Researcher: Which surface of the target, an archaeal thioesterase domain-containing protein, does this 88-residue minibinder cover?

Target sequence: MAFTSQRRVDFPMIDMARIIYYPQFWDLAHRFYEESWEHSCGIHYNTILHEHGLGFPLVHSDAQFLHPLAYGDTVHCTITVPRIGNTSISWRYEFHNQNDVLCWTSDQVTVCVDMNDVKEKVRVPDWMREGLAKLAPE

Starting binder: SEEDEKYIDLLVKTLREVEGALLKESPGIRPTFRVETADGSKEPSVTIHGSDEASIREAAFRFMLAVREVAGDPSKPFRIIEDLEFLN

Predicted starting complex, target first:
């Protein structure tokens, strides 16, 4: 089942054409991503980083820009986790506007690493697999 | 159509200019692009390989601006693929 959340497009997020400034898509996606961890696993993303010592650097992103998101629009985000590998997690993001128009998609792969050595891949813990399984696509 | 061919030609020319500039300015990344997909949509697609996330995102931004300038219509689709090599 997908995680869902929303945010309005406010003035600091837009460029001179009054549509979302390109880097803001990644900022929005990351903010929704952090919310999804709390929803699926019951703990804040910062707790995962600081108390569990695990990071999830992005290693692959495939994004499609399909329709602009304008000032005053509402961004409806859905996040699913289509695959959990031994050390990797695959994420699917979709942004729809208030008229249910698909505006942006991103398929991302993150890798679970030791925060003390971010080149060291570690196995995704079982408790995390159990939580993220709730975000499996239908 | 002739209009679509003009758009594609201009897009390829513009994206090649961005690619050339990035290769000089950002030696830690390797941008590539294509304009036609397997489904025939003719969606411009840019792939950026590198080890520095900030440089990859900056390169993606420059390609995005170029596509929007040529397209003139922000609802024309565009695809960015980013691969980070620091774990490979």
């Amino acid at each position: 089942m997908a995680f869902t959340s929303q945010r309005r497009v406010d003035f600091p997020m837009i460029d001179m054409a009054r549509i979302i400034y390109y880097p803001q898509f990644w900022d929005l996606a990351h903010r929704f991503y952090e919310e999804s961890w709390e929803h699926s696993c019951g703990i804040h993303y910062n707790t995962i980083l600081h108390e569990h010592g695990l990071g999830f650097p992005l290693v692959h992103s495939d994004a499609q820009f399909l329709h602009p998101l304008a000032y005053g629009d509402t961004v409806h985000c859905t996040i699913t986790v289509p695959r959990i590998g031994n050390t990797s997690i695959s994420w699917r993001y979709e942004f729809h506007n208030q008229n249910d128009v698909l505006c942006w998609t991103s398929d991302q792969v993150t890798v679970c690493v030791d925060m003390n050595d971010v080149k060291e891949k570690v196995r995704v813990p079982d408790w995390m697999r159990e939580g993220l399984a709730k975000l499996a696509p239908e | 159509s002739e209009e679509d061919e003009k758009y594609i030609d201009l897009l390829v020319k513009t994206l090649r200019e961005v690619e050339g500039a990035l290769l000089k300015e950002s030696p830690g990344i390797r941008p590539t692009f294509r304009v036609e997909t397997a489904d025939g949509s003719k969606e411009p697609s840019v792939t950026i390989h590198g080890s520095d996330e900030a440089s990859i995102r900056e390169a993606a931004f420059r390609f995005m601006l170029a596509v929007r300038e040529v397209a003139g219509d922000p609802s024309k689709p565009f695809r960015i693929i980013e691969d980070l090599e620091f774990l490979n």

Modeller: It covers an exposed strand edge and the helical patch beside it. The binder's third strand makes backbone hydrogen bonds along target Val59 to Phe65, while its second helix rests against target Tyr21, Tyr22, Pro23 and Trp26. All structures and binding effects here are computed, not measured.

Researcher: Take phenylalanine 61 to methionine, glutamate 82 to proline and leucine 84 to phenylalanine in the binder. Phe61 touches target Tyr21, Tyr22 and Pro23; the others pair with target Ser61 and Val59. Predicted gain, loss, or wash?

Modeller: A large loss, with no reliable pose. Proline lacks a backbone amide hydrogen, so it may disrupt strand pairing, though the other mutations could contribute.

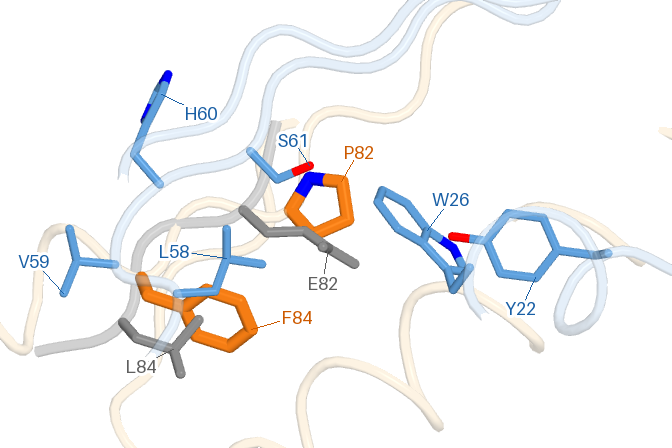
Glutamate 82 to proline and leucine 84 to phenylalanine are overlaid on the earlier pose, with old side chains gray, new ones orange and target residues, including Val59 and Ser61, blue. Dashes in these pictures mark polar contacts in a single prediction; the text goes by what most predictions agree on, which may be fewer bonds.

Researcher: Back on the starting design, try arginine 68 to proline, phenylalanine 78 to tyrosine and leucine 87 to lysine. Arg68 grazes target Asp15 and Ile19, Phe78 pairs with target Phe65, and Leu87 touches target Val59 and Lys119. Is stronger binding predicted?

Modeller: No, it appears far weaker, and its placement is uncertain. Proline may distort the binder's second helix.

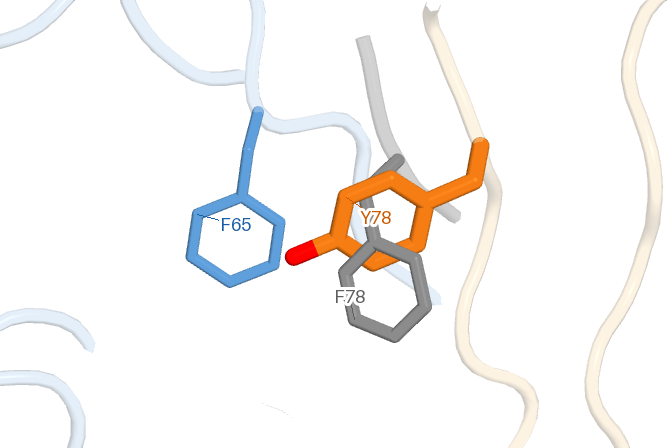
Phenylalanine 78 to tyrosine is shown beside target Phe65.

Researcher: Consider isoleucine 81 to leucine, glutamate 82 to leucine and phenylalanine 86 to glutamine. The originals respectively touch target Asp62, pair with Ser61, and brush Val118 and Lys119. Is this variant expected to bind worse?

Modeller: Yes, much worse. Binder Leu81 adds target His60 and the pairing survives, but Gln86 has no stable partner and binder Arg57 leaves target Trp26. Backbone pairing alone seems insufficient.

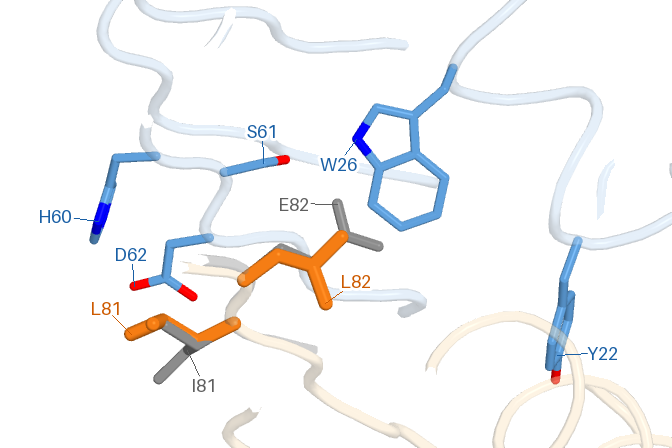
Glutamate 82 to leucine and isoleucine 81 to leucine appear with target His60, Ser61 and Asp62.

Researcher: Next come arginine 57 to lysine, serine 75 to arginine and isoleucine 80 to alanine. Arg57 lies against target Trp26, Ser75 skims target Leu66 and Pro68, and Ile80 meets target Tyr22, Ala63 and Phe65. The predicted consequence?

Modeller: Decline. It is steep, leaving no dependable pose. Alanine may leave a gap beside the target's aromatic rings.

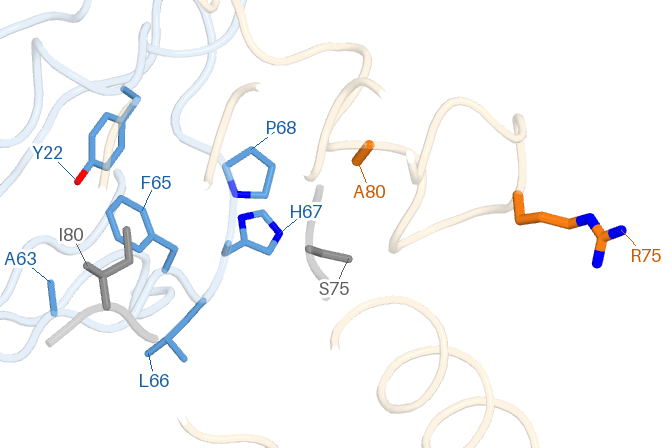
Isoleucine 80 to alanine and serine 75 to arginine are overlaid on the earlier pose near target Tyr22, Phe65 and Pro68.

Researcher: Rate methionine 64 to phenylalanine, phenylalanine 78 to arginine and glutamate 82 to aspartate for predicted binding. Met64 nestles against target Tyr22 and Phe65; the others pair with target Phe65 and Ser61.

Modeller: Very harmful, most likely. No convincing complex emerges. A rigid ring may fit poorly where flexible methionine sits, and arginine brings charge to an aromatic patch.

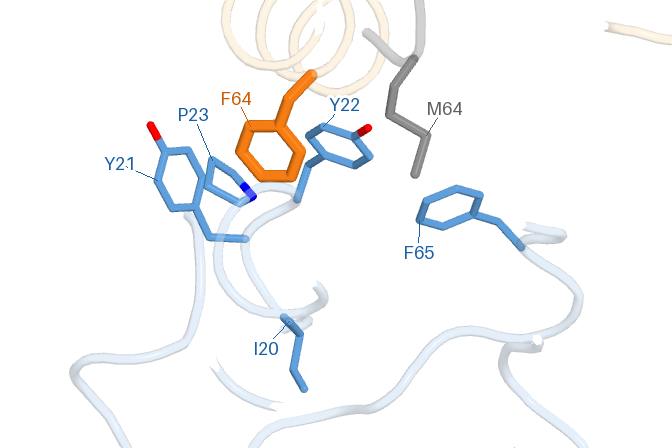
Methionine 64 to phenylalanine is overlaid on the earlier pose near target Tyr22, Pro23 and Phe65.

Researcher: Now glutamate 53 to phenylalanine, proline 74 to glycine and leucine 84 to asparagine. Glu53 has no lasting contact, Pro74 touches target Pro68, and Leu84 pairs with target Val59. True or false: predicted affinity rises.

Modeller: True, and this becomes the best design so far, with all three mutations carried forward. Binder Phe53 reaches target Leu58, Asn84 keeps the pairing, and Gly74 makes only glancing contacts. Binder Phe61 and Met64 gain target Trp26. Added hydrophobic packing plausibly helps, though no mutation is isolated.

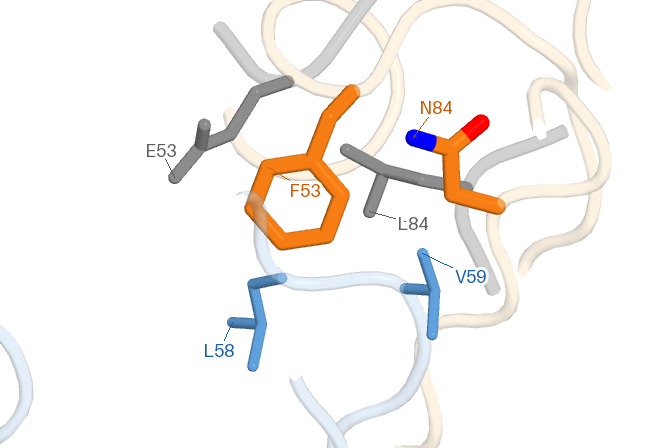
Leucine 84 to asparagine and glutamate 53 to phenylalanine appear with target Leu58 and Val59.

Researcher: On that design, try arginine 57 to phenylalanine, asparagine 84 to valine and leucine 87 to aspartate. The first two meet target Trp26 and Val59; Leu87 contacts target Val59, Val111, Lys119 and Lys121. Modelled gain, loss, or wash?

Modeller: Loss. Binder Phe57 and Val84 keep their partners, but Asp87 only grazes target Lys119. A short, charged side chain probably cannot replace leucine against the target's valines.

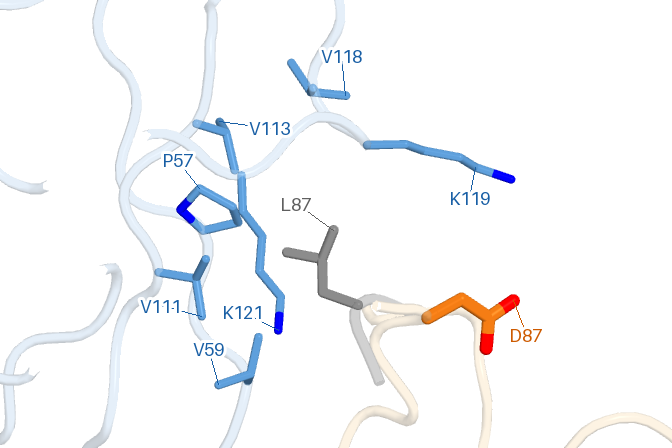
Leucine 87 to aspartate is shown with target Val59, Val111, Lys119 and Lys121.

Researcher: What about glutamate 43 to arginine, phenylalanine 78 to tyrosine and phenylalanine 86 to tyrosine? Glu43 hydrogen-bonds to target Gln64, Phe78 touches target Tyr22 and Phe65, and Phe86 meets target Lys119. Is stronger binding predicted?

Modeller: No, it appears comparable, so none is kept. Those contacts persist, except that binder Tyr78 lacks target Tyr22. Retaining the rings and hydrogen bond may explain the tolerance.

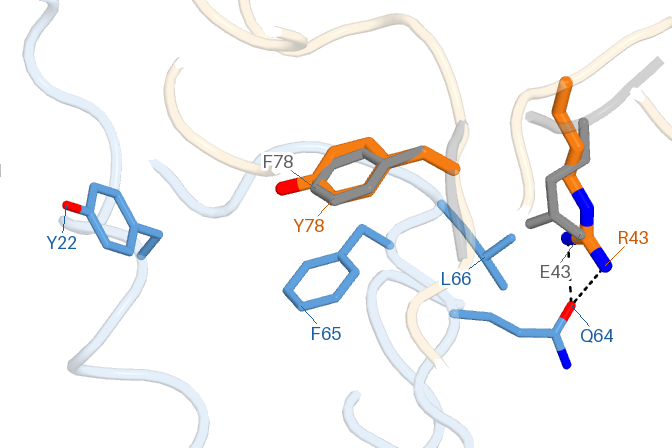
Phenylalanine 78 to tyrosine and glutamate 43 to arginine appear with target Tyr22, Gln64 and Phe65.

Researcher: Combine phenylalanine 78 to tyrosine with phenylalanine 53 to tyrosine and glutamate 82 to asparagine. The originals touch target Tyr22 and Phe65, Leu58, and Ser61, respectively. Is binding expected to worsen?

Modeller: Yes. Binder Tyr53 loses target Leu58, and the helix loses its packing on target Trp26, although strand pairing holds. Since the previous variant tolerates Tyr78, the other mutations are likelier causes.

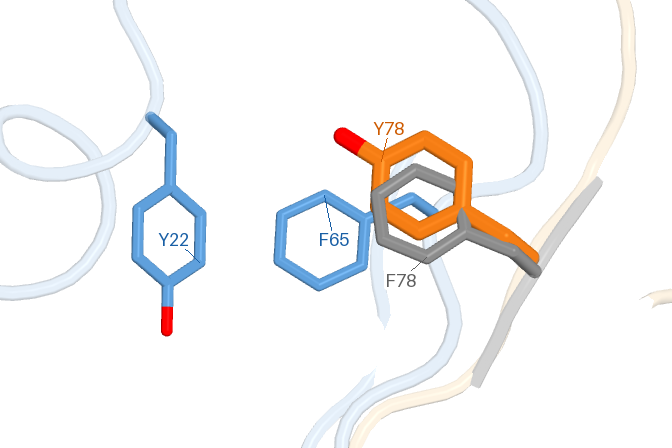
Phenylalanine 78 to tyrosine is shown with target Tyr22 and Phe65.

Researcher: Take phenylalanine 61 to histidine, glutamate 82 to arginine and leucine 87 to arginine. Phe61 covers target Pro23 and Trp26, Glu82 pairs with target Ser61, and Leu87 sits against target Val59 and Val111. A verdict on the prediction?

Modeller: Decline. The drop is large. Binder Arg82 gains target Trp26 and another hydrogen bond to Ser61, but binder His61 and Arg57 lose that tryptophan, and Arg87 merely brushes target Lys119. Lost nonpolar packing probably outweighs the additions.

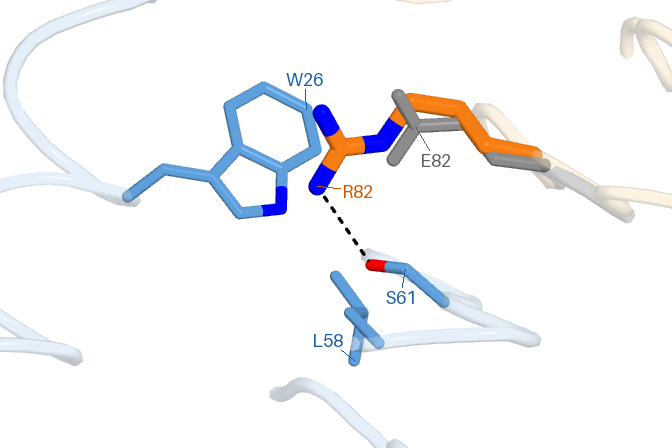
Glutamate 82 to arginine appears with target Trp26, Leu58 and Ser61.

Researcher: How do the predictions rate proline 77 to alanine, arginine 79 to histidine and glutamate 82 to arginine? Pro77 touches target Leu66, Arg79 forms a salt bridge with target Asp62, and Glu82 meets target Ser61.

Modeller: Very harmful, most likely, with no trustworthy pose. Histidine is shorter and mostly uncharged, so the bridge may fail, but binder Arg82 is also suspect.

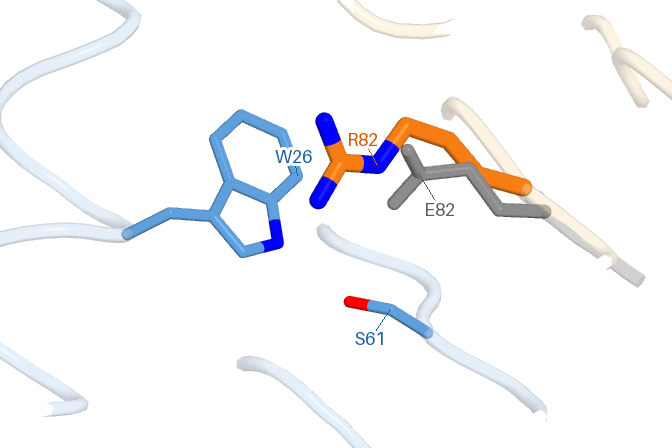
Glutamate 82 to arginine is shown beside target Trp26 and Ser61.

Researcher: Consider methionine 64 to alanine, aspartate 73 to tryptophan and isoleucine 80 to asparagine. Met64 contacts target Tyr22, Trp26 and Phe65, Asp73 skims target Ile19 and Pro68, and Ile80 pairs with target Ala63. True or false: computed affinity rises.

Modeller: False; it falls sharply, and the binder cannot be placed reliably. Alanine and asparagine may strip the interface's hydrophobic centre, while tryptophan could crowd the loop.

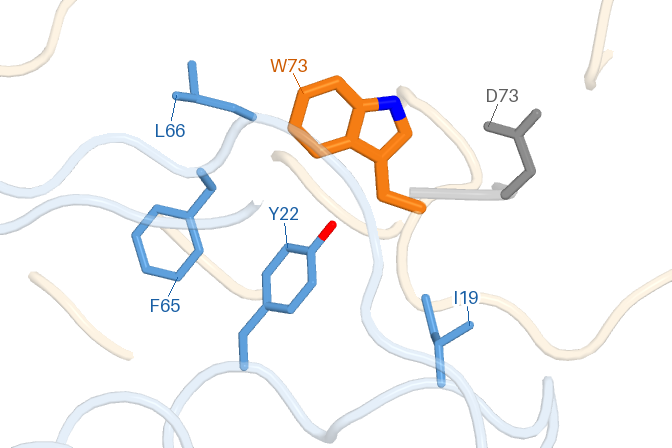
Aspartate 73 to tryptophan is overlaid on the earlier pose near target Ile19, Tyr22 and Phe65.

Researcher: Try arginine 68 to glutamate, serine 75 to alanine and isoleucine 81 to leucine. Arg68 now forms a salt bridge with target Asp15, Ser75 grazes target Leu66 and Pro68, and Ile81 touches target Asp62. Predicted gain, loss, or wash?

Modeller: Loss. Binder Ala75 settles against target Pro68 and Leu81 adds target His60, but Glu68 puts negative charge beside target Asp15. Repulsion is a plausible cause.

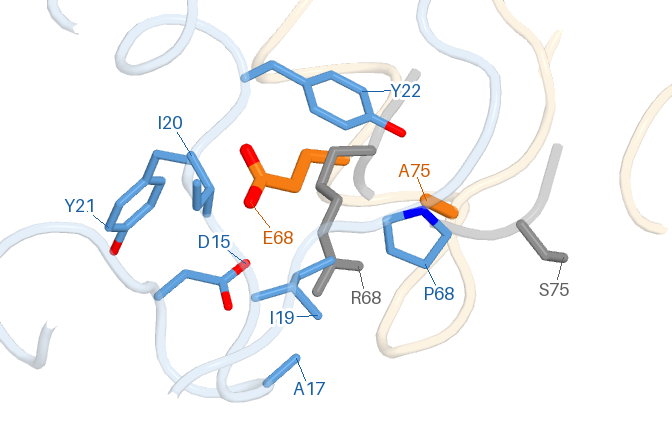
Arginine 68 to glutamate and serine 75 to alanine appear with target Asp15, Tyr21 and Pro68.

Researcher: And arginine 68 to histidine, lysine 76 to serine and phenylalanine 86 to methionine? Besides its bridge, Arg68 touches target Ile19 and Tyr22; Lys76 brushes target Phe65, and Phe86 meets target Lys119. Is stronger binding predicted?

Modeller: No, it appears weaker. Binder His68 hydrogen-bonds to target Asp15, Ser76 stays marginal, and Met86 finds no stable contact. Binder Pro77 and Phe78 lose target Leu66 and Tyr22, respectively, so reduced packing may be responsible.

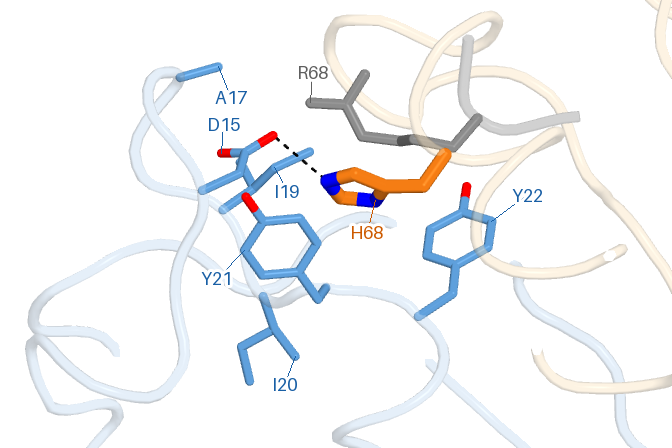
Arginine 68 to histidine is shown with target Asp15, Ile19, Tyr21 and Tyr22.

Researcher: Next are glutamate 43 to leucine, leucine 65 to glutamate and arginine 68 to lysine. The originals contact target Gln64, Tyr21 and Asp15, respectively. Is this variant expected to bind worse?

Modeller: No, about equally, and it is not kept. Binder Lys68 preserves the salt bridge, Leu43 only grazes target Gln64, and Glu65 leaves target Tyr21. New contacts elsewhere with target Trp26 and Ser61 may compensate.

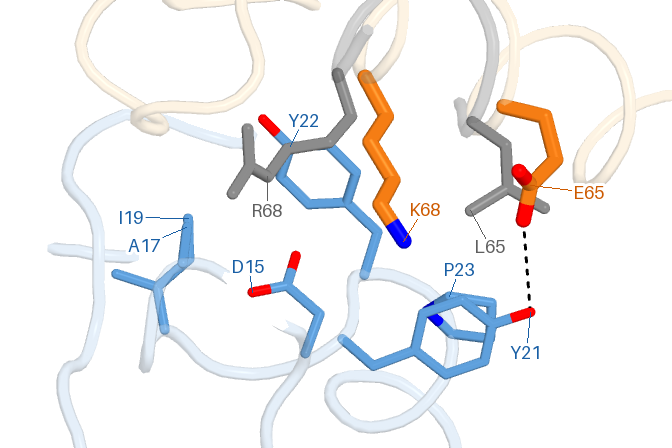
Arginine 68 to lysine and leucine 65 to glutamate appear with target Asp15, Tyr21 and Tyr22.

Researcher: Now combine glutamate 43 to leucine and arginine 68 to lysine with leucine 15 to methionine. The first two face target Gln64 and Asp15; binder Leu15 has no persistent target contact. The predicted effect?

Modeller: Improvement. All three carry forward into the best design so far. Binder Lys68 keeps the bridge, Leu43 gives up the hydrogen bond, Met15 stays off the interface, and Leu87 gains packing on target Lys121. Only binder Met15 and the retained Leu65 distinguish this from the previous variant, and the contacts do not clearly explain the gain.

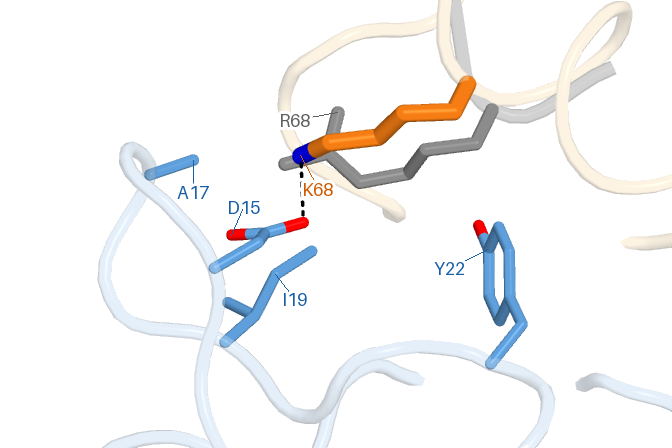
Arginine 68 to lysine is shown with target Asp15, Ile19 and Tyr22.

Researcher: From there, rate leucine 43 to glutamate, isoleucine 81 to valine and glutamate 82 to glutamine for predicted binding. Leu43 skims target Gln64, Ile81 touches target Asp62, and Glu82 meets target Trp26 and Ser61.

Modeller: Harmful, most likely. Binder Glu43 regains its hydrogen bond and Val81 keeps its partner, but binder Gln82, Arg57 and Phe61 all lose target Trp26. Glutamate at 82 may help organize that packing.

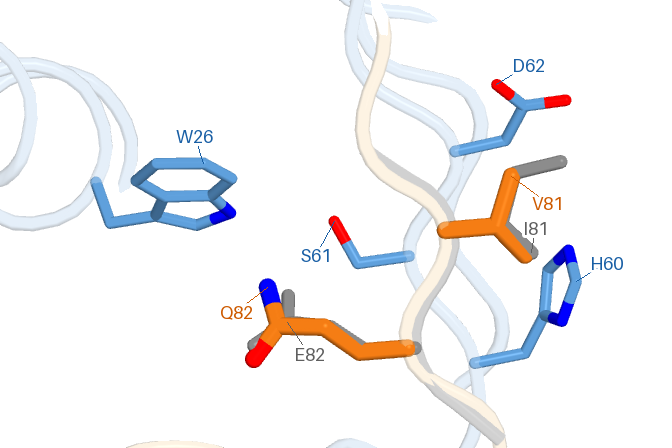
Glutamate 82 to glutamine and isoleucine 81 to valine appear with target Trp26, Ser61 and Asp62.

Researcher: Take phenylalanine 53 to leucine, lysine 68 to alanine and lysine 76 to arginine. The originals respectively touch target Leu58, bridge to Asp15 and brush Phe65. True or false: predicted affinity rises.

Modeller: False; it stays about level. Binder Leu53 still covers target Leu58, Arg76 remains marginal, and Ala68 trades the bridge for contact with target Tyr22. That salt bridge therefore seems dispensable.

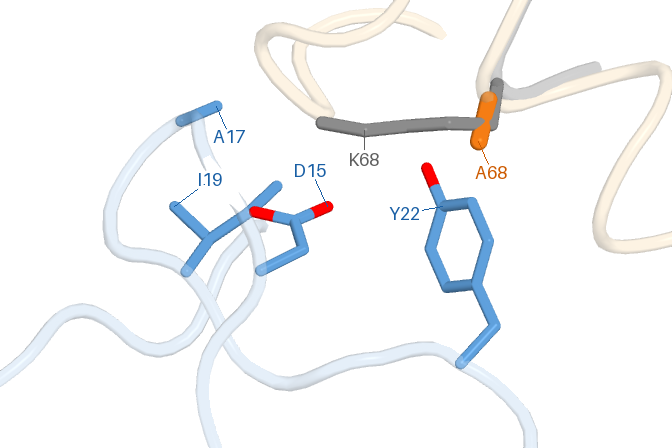
Lysine 68 to alanine is shown with target Asp15, Ile19 and Tyr22.

Researcher: Which design is best overall?

Modeller: The predictions favor the one carrying leucine 15 to methionine, glutamate 43 to leucine, glutamate 53 to phenylalanine, arginine 68 to lysine, proline 74 to glycine and leucine 84 to asparagine. It is predicted to bind better than the start, with a confidently modelled interface.

Final sequence: SEEDEKYIDLLVKTMREVEGALLKESPGIRPTFRVETADGSKLPSVTIHGSDFASIREAAFRFMLAVKEVAGDGSKPFRIIEDNEFLN

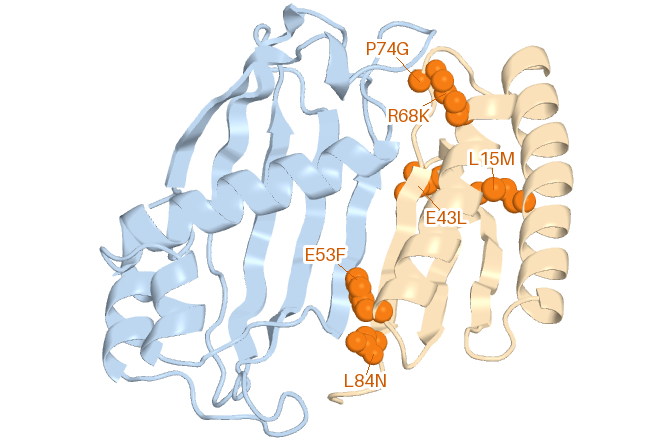
The whole final complex shows the target in pale blue, the binder in pale orange, and side chains that differ from the start as orange spheres.

Researcher: What does this target want from a binder?

Modeller: The predictions favor a strand whose positions 78, 80, 82 and 84 pair with target Phe65, Ala63, Ser61 and Val59, backed by a helix whose Arg57, Phe61 and Met64 cover target Trp26 and its neighbours. On the binder strand, they favor an aromatic ring at 78, arginine at 79 opposite target Asp62, isoleucine at 80 and glutamate at 82, where every replacement comes with a predicted loss.

They also favor phenylalanine or leucine at binder position 53 against target Leu58, an aromatic ring at 86 against target Lys119, and leucine at 87 against target Val59. Binder position 43 is permissive, and 68 accepts arginine, lysine or alanine.

Because the mutations come in groups, each preference is an inference. The predictions argue against proline within the binder's contact helix or pairing strand, negative charge beside target Asp15, charge at binder position 87, and small or polar replacements for binder Phe61, Met64 and Ile80.